The target is a nuclear transport factor 2 family protein from Alphaproteobacteria.

Target sequence: MTTADLAERFLRALETRDVEQIIPLWNDNGVMEFPYVPEGSPSRFEGVDAIRTTLASAFVQRTMMSFFDVTSYQAVDPNFAFVEFKGDMTLQSGAPYNNTYIAKVEARDGKLIHFKEFFNPLVDLAAGNPREAENQ

Starting nanobody, numbered sequentially along the chain: EVQLVESGGGVVQPGGSLRLSCAASGSISNIWVTAWYRQAPGKQRELVALINRNNMTNSADSVKGRFTISRVNAKDTVYLQMNSLRPEDTALYYCYMQSPKKGDFYTYWGQGTLVTVSS

Every structure and every effect on binding described here is computed rather than measured.

Round 1. Does L50H+N54H+D104W compromise binding relative to the starting nanobody, the initial reference?

Result: Yes, severely, by prediction, so the reference stays. In CDR2, L50 rests against target helix residues A56 and S57, while the binder's N54 and D104 make only marginal contact. The variant cannot be placed reliably. Polar histidine may suit the leucine's site poorly, but no mutation is isolated.

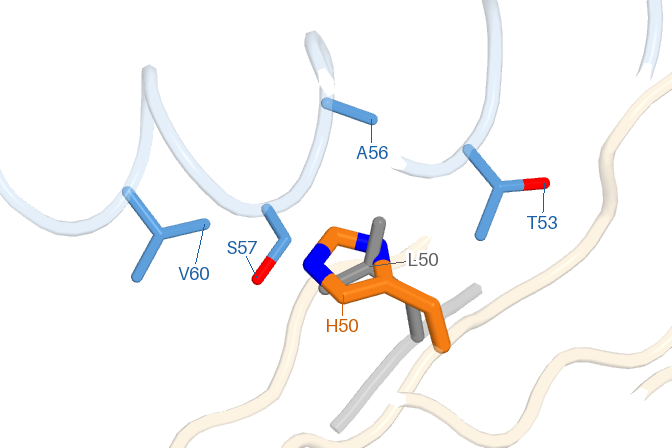
L50H, old side chain gray and new orange, with target T53, A56, S57 and V60 in blue. Here and below, any dashes link polar atoms that lie close in one sampled model; a bond that most other predictions lack is treated as absent in the text.

Round 2. Does the D104T+T107Q variant bind less or more avidly than the reference?

Result: More avidly, as modelled, and it becomes the reference. In CDR3, D104 only grazes target P42 and R44, and T107 has no steady partner. Their replacements hydrogen-bond to the target backbone, T104 at R44 and Q107 at E46. Glutamine's longer reach plausibly helps, though either mutation could be responsible.

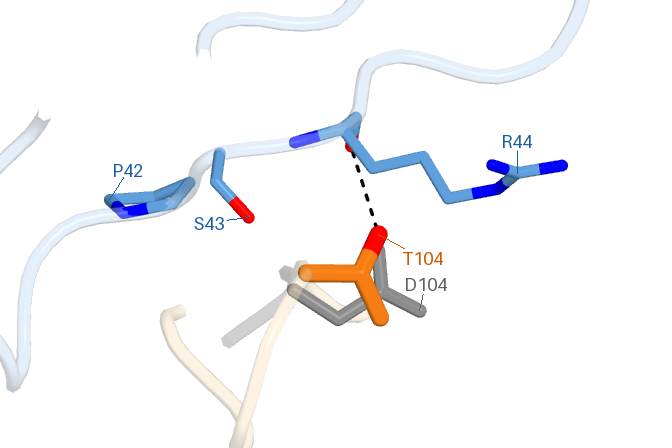
D104T beside target P42, S43 and R44.

Round 3. Suppose N52Q+Q107R were present. Would the nanobody become a poorer binder?

Result: Yes, a far poorer one is predicted, and both are dropped. N52 brushes target S57, V60 and Q61, and Q107 bonds to target E46. Longer side chains may not fit, but there is no dependable structure to confirm this.

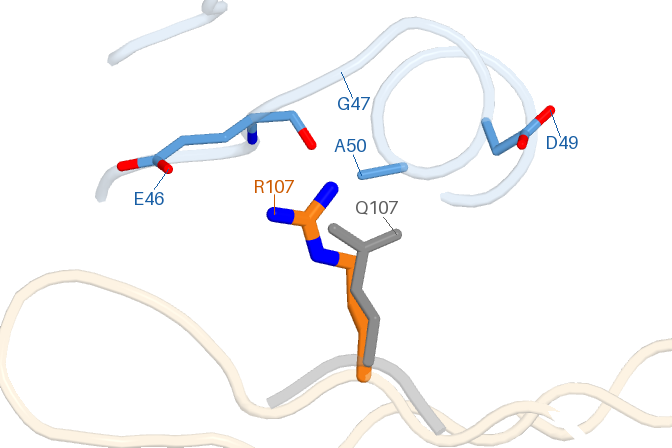
Q107R, laid onto the earlier design's pose, near target E46, D49 and A50.

Round 4. How would binding shift if the nanobody took on R53K+T57R+N58E?

Result: Predicted binding hardly shifts, so the reference stands. Binder position 53 trades target N135 for E132, while 57 still skims target V60 and 58 still leans on it. Q107 loses its bond to target E46 with no evident net cost.

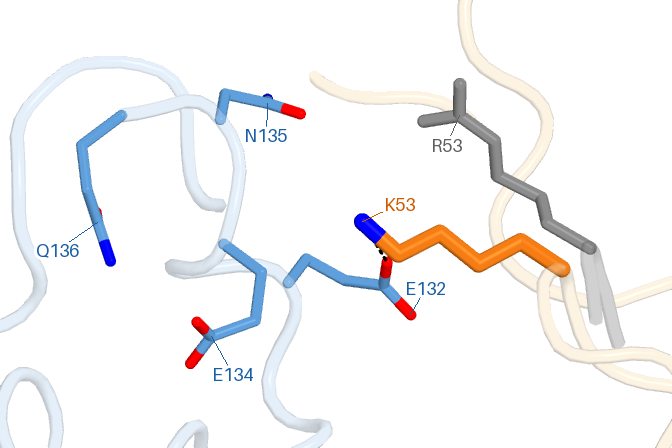
R53K with target E132 and N135.

Round 5. Y96H+Q107G: keep or toss?

Result: Toss; computed binding worsens sharply. Framework Y96 lies against target T53. Histidine offers a smaller ring, and glycine has no side chain to reach target E46. Either could matter, as the variant has no trustworthy placement.

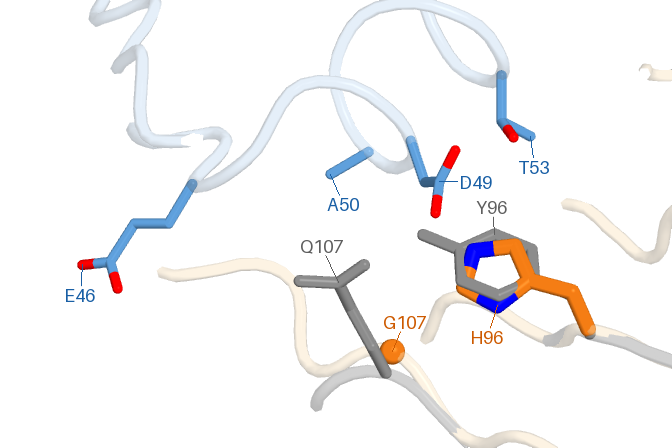
Y96H+Q107G near target E46, D49, A50 and T53.

Round 6. How would you characterise the effect of M56Q+T104W+F105V?

Result: Very favourable: predicted binding improves greatly, making this the reference. V105 keeps phenylalanine's contacts with target P42 and F45, gives up target A50, and adds a backbone-to-backbone hydrogen bond with target R44. G103 gains a similar bond with target S43. Valine favours extended backbones and may help CDR3 pair with the target strand.

Meanwhile, W104 exchanges threonine's hydrogen bond for packing against target R44 and E46, and Q56 largely loses methionine's contacts with target V60, Q61 and Q92. The gain belongs to the three mutations together.

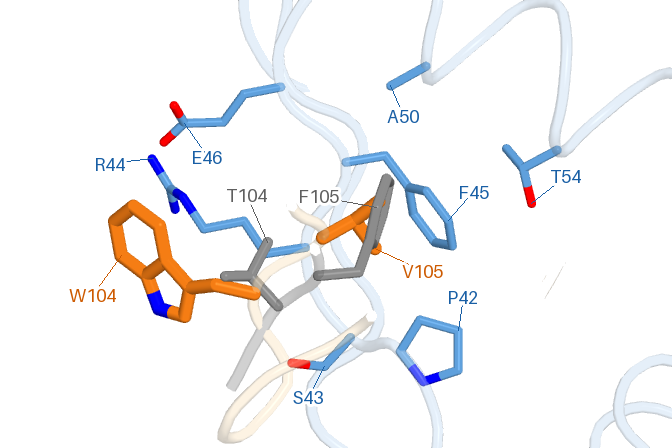
T104W+F105V along target P42 to E46.

Round 7. Does Y96V+W104Y+V105L compromise binding relative to the reference?

Result: Yes, the prediction is weaker, and none is retained. V96 scarcely reaches target T53, and Y104 loses tryptophan's packing against target R44 and E46. L105 still meets target P42 and F45 but lacks the backbone bond to R44. New bonds to the backbone of target E132 and A133 apparently do not compensate.

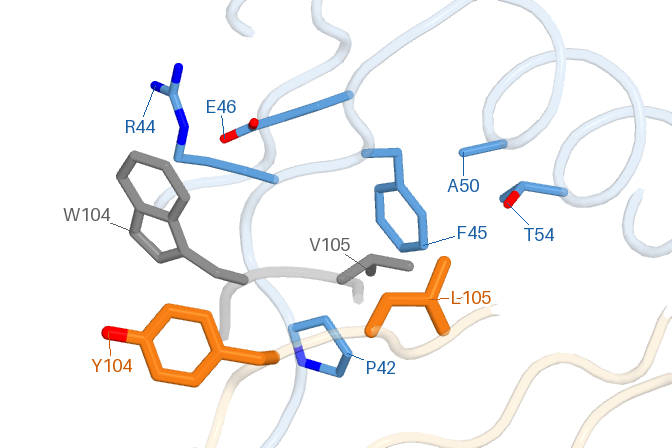
W104Y+V105L with target P42, R44, F45 and E46.

Round 8. Would L50W+Y96L bind less or more avidly than the reference?

Result: Far less avidly, by computation, so it is discarded. Both original residues sit against the target helix, L50 at A56 and S57, and Y96 at T53. Tryptophan might crowd one site and leucine underfill the other, but no convincing complex emerges.

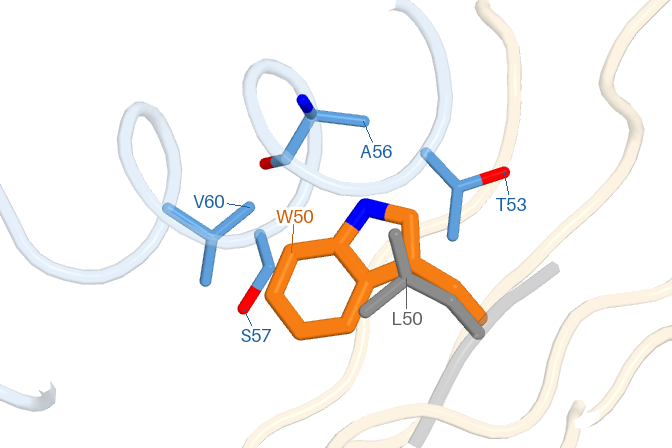
L50W beside target T53, A56, S57 and V60.

Round 9. Suppose the nanobody carried N58P+Y96W+W104S. Would it bind more poorly?

Result: Yes, much more poorly in the prediction; the reference is unchanged. P58 preserves contact with target V60, W96 touches target A50 as well as T53, and S104 replaces tryptophan's packing with a bond to the backbone of target R44. Elsewhere, V33 loses target T53 and Y37 loses target R52, suggesting a less suitable seating on the helix.

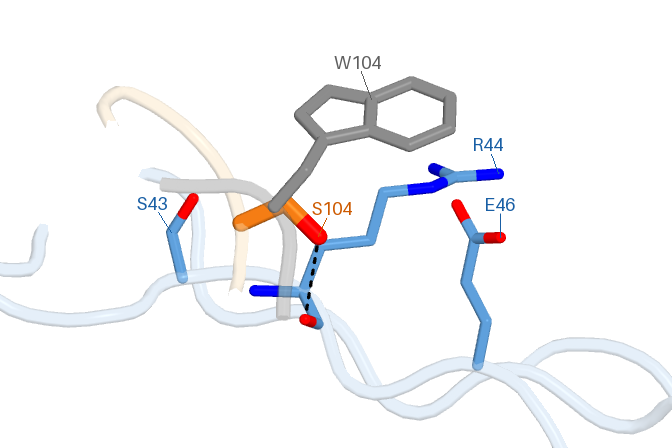
W104S with target S43, R44 and E46.

Round 10. How would binding shift with G103M+V105L?

Result: It is expected to weaken, so neither carries forward. M103 retains a bond with target S43, and L105 retains packing against target P42 and F45, but both lose their backbone bonds to target R44. Flexible glycine and compact valine seem better suited to this pairing.

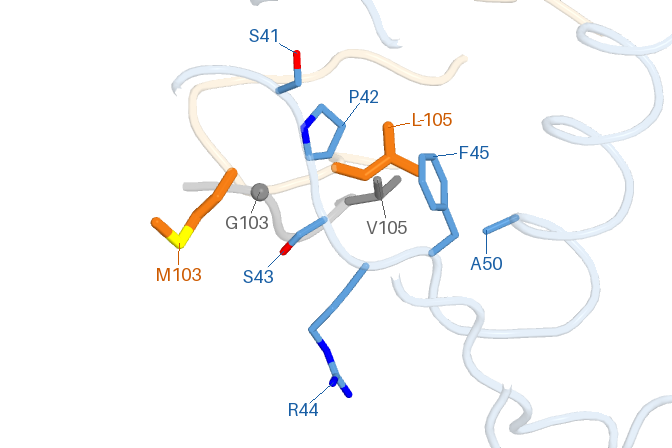
G103M+V105L along target S41 to F45.

Round 11. Y96W+W104F: keep or toss?

Result: Toss; modelled binding falls steeply. Y96 contacts target T53 and W104 contacts target R44 and E46, but their replacements cannot be located with confidence. Keeping both positions aromatic is apparently not enough.

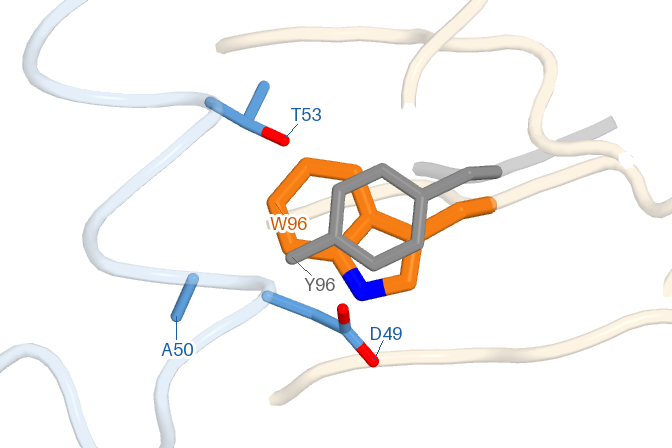
Y96W near target D49, A50 and T53.

Round 12. What is the effect of Q56L+W104T on binding?

Result: Favourable: predicted binding improves, and this becomes the reference. L56 settles against target V60 and Q61, which glutamine only skims, and N52 gains a hydrogen bond to target S57. T104 keeps just faint contact with target S43, R44 and E46, so tryptophan's packing is dispensable here. Leucine's nonpolar contact may explain the gain, though it is not tested alone.

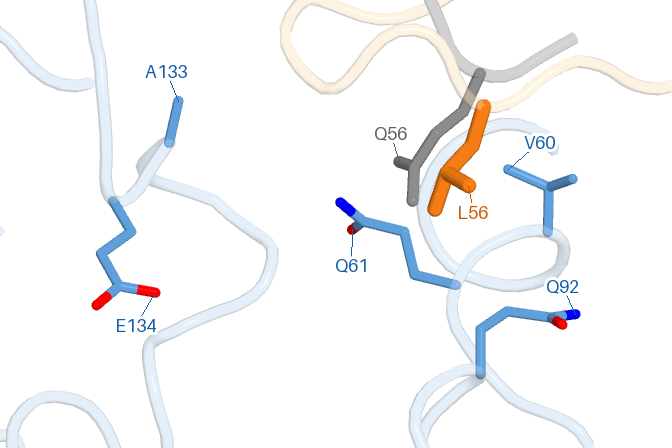
Q56L with target V60, Q61 and Q92.

Round 13. Does W32F+V33I compromise binding?

Result: No, its prediction roughly matches the reference, which stays. In CDR1, F32 keeps target P42 and E132, loses S41 and R131, and picks up A133. I33 adds target T54 to valine's contacts with T53 and S57. These conservative swaps appear tolerated together.

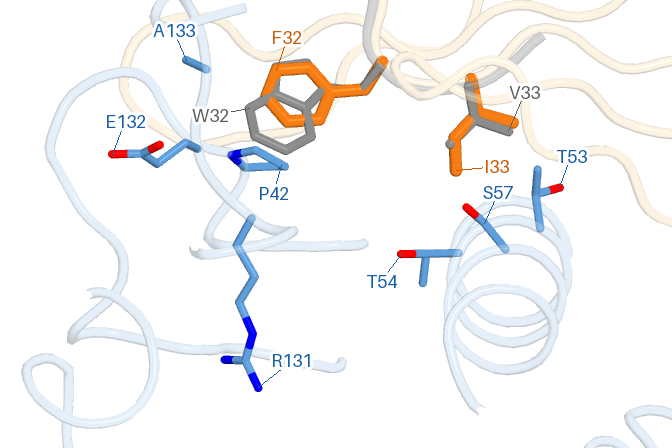
W32F+V33I among target P42, T53, S57 and E132.

Round 14. Does N30D+L56K bind less or more avidly than the reference?

Result: Less avidly, as computed, and it is set aside. D30 loses the bond to the backbone of target G40, perhaps because aspartate lacks asparagine's hydrogen-bond donor. Charged K56 hardly meets leucine's partners, target V60 and Q61, and N52 loses its bond to target S57.

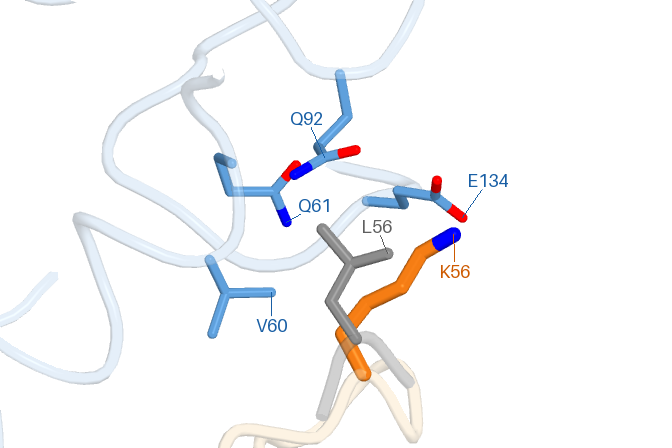
L56K near target V60, Q61, Q92 and E134.

Round 15. Suppose N30E+N58D+Y96M were present. Would this be a poorer binder?

Result: Yes, a poorer one is predicted, and the reference holds. E30 merely brushes target G40 where asparagine bonds to it. D58 and M96 maintain contact with target V60 and T53, respectively, but Q107 loses its bond to target E46. The missing hydrogen bonds may contribute.

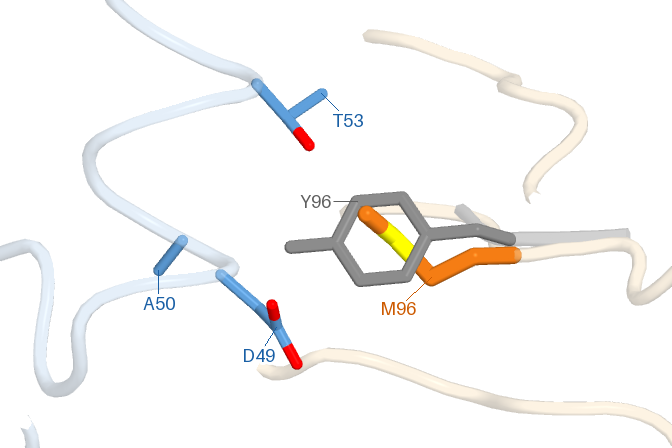
Y96M beside target D49, A50 and T53.

The best design overall comes from round 12. It carries M56L+D104T+F105V+T107Q relative to the start and is predicted to bind far better.

Final sequence: EVQLVESGGGVVQPGGSLRLSCAASGSISNIWVTAWYRQAPGKQRELVALINRNNLTNSADSVKGRFTISRVNAKDTVYLQMNSLRPEDTALYYCYMQSPKKGTVYQYWGQGTLVTVSS

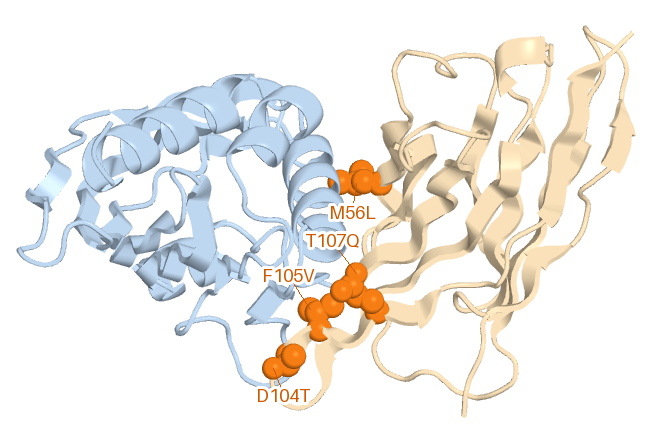
The final complex, target pale blue and nanobody pale orange, with side chains that differ from the start as orange spheres.

The predictions favour a CDR3 that pairs its backbone with target S43 and R44, using glycine at 103 and valine at 105, with glutamine at 107 reaching the backbone of target E46. Binder position 104 need not be bulky. Along the target helix, they favour tyrosine at 96 against T53, leucine at 50 against A56 and S57, and leucine at 56 against V60 and Q61. Binder N30 and N52 supply neutral amides for hydrogen bonds. Framework Y37, R45, L47 and W109 also meet the helix, R45 through a salt bridge with target D49, but their importance is untested.

The predictions disfavour replacing binder Y96 or L50, leucine at 105, methionine at 103, lysine at 56, arginine or glycine at 107, and acidic residues at 30. Each warning rests on mutations made in combination.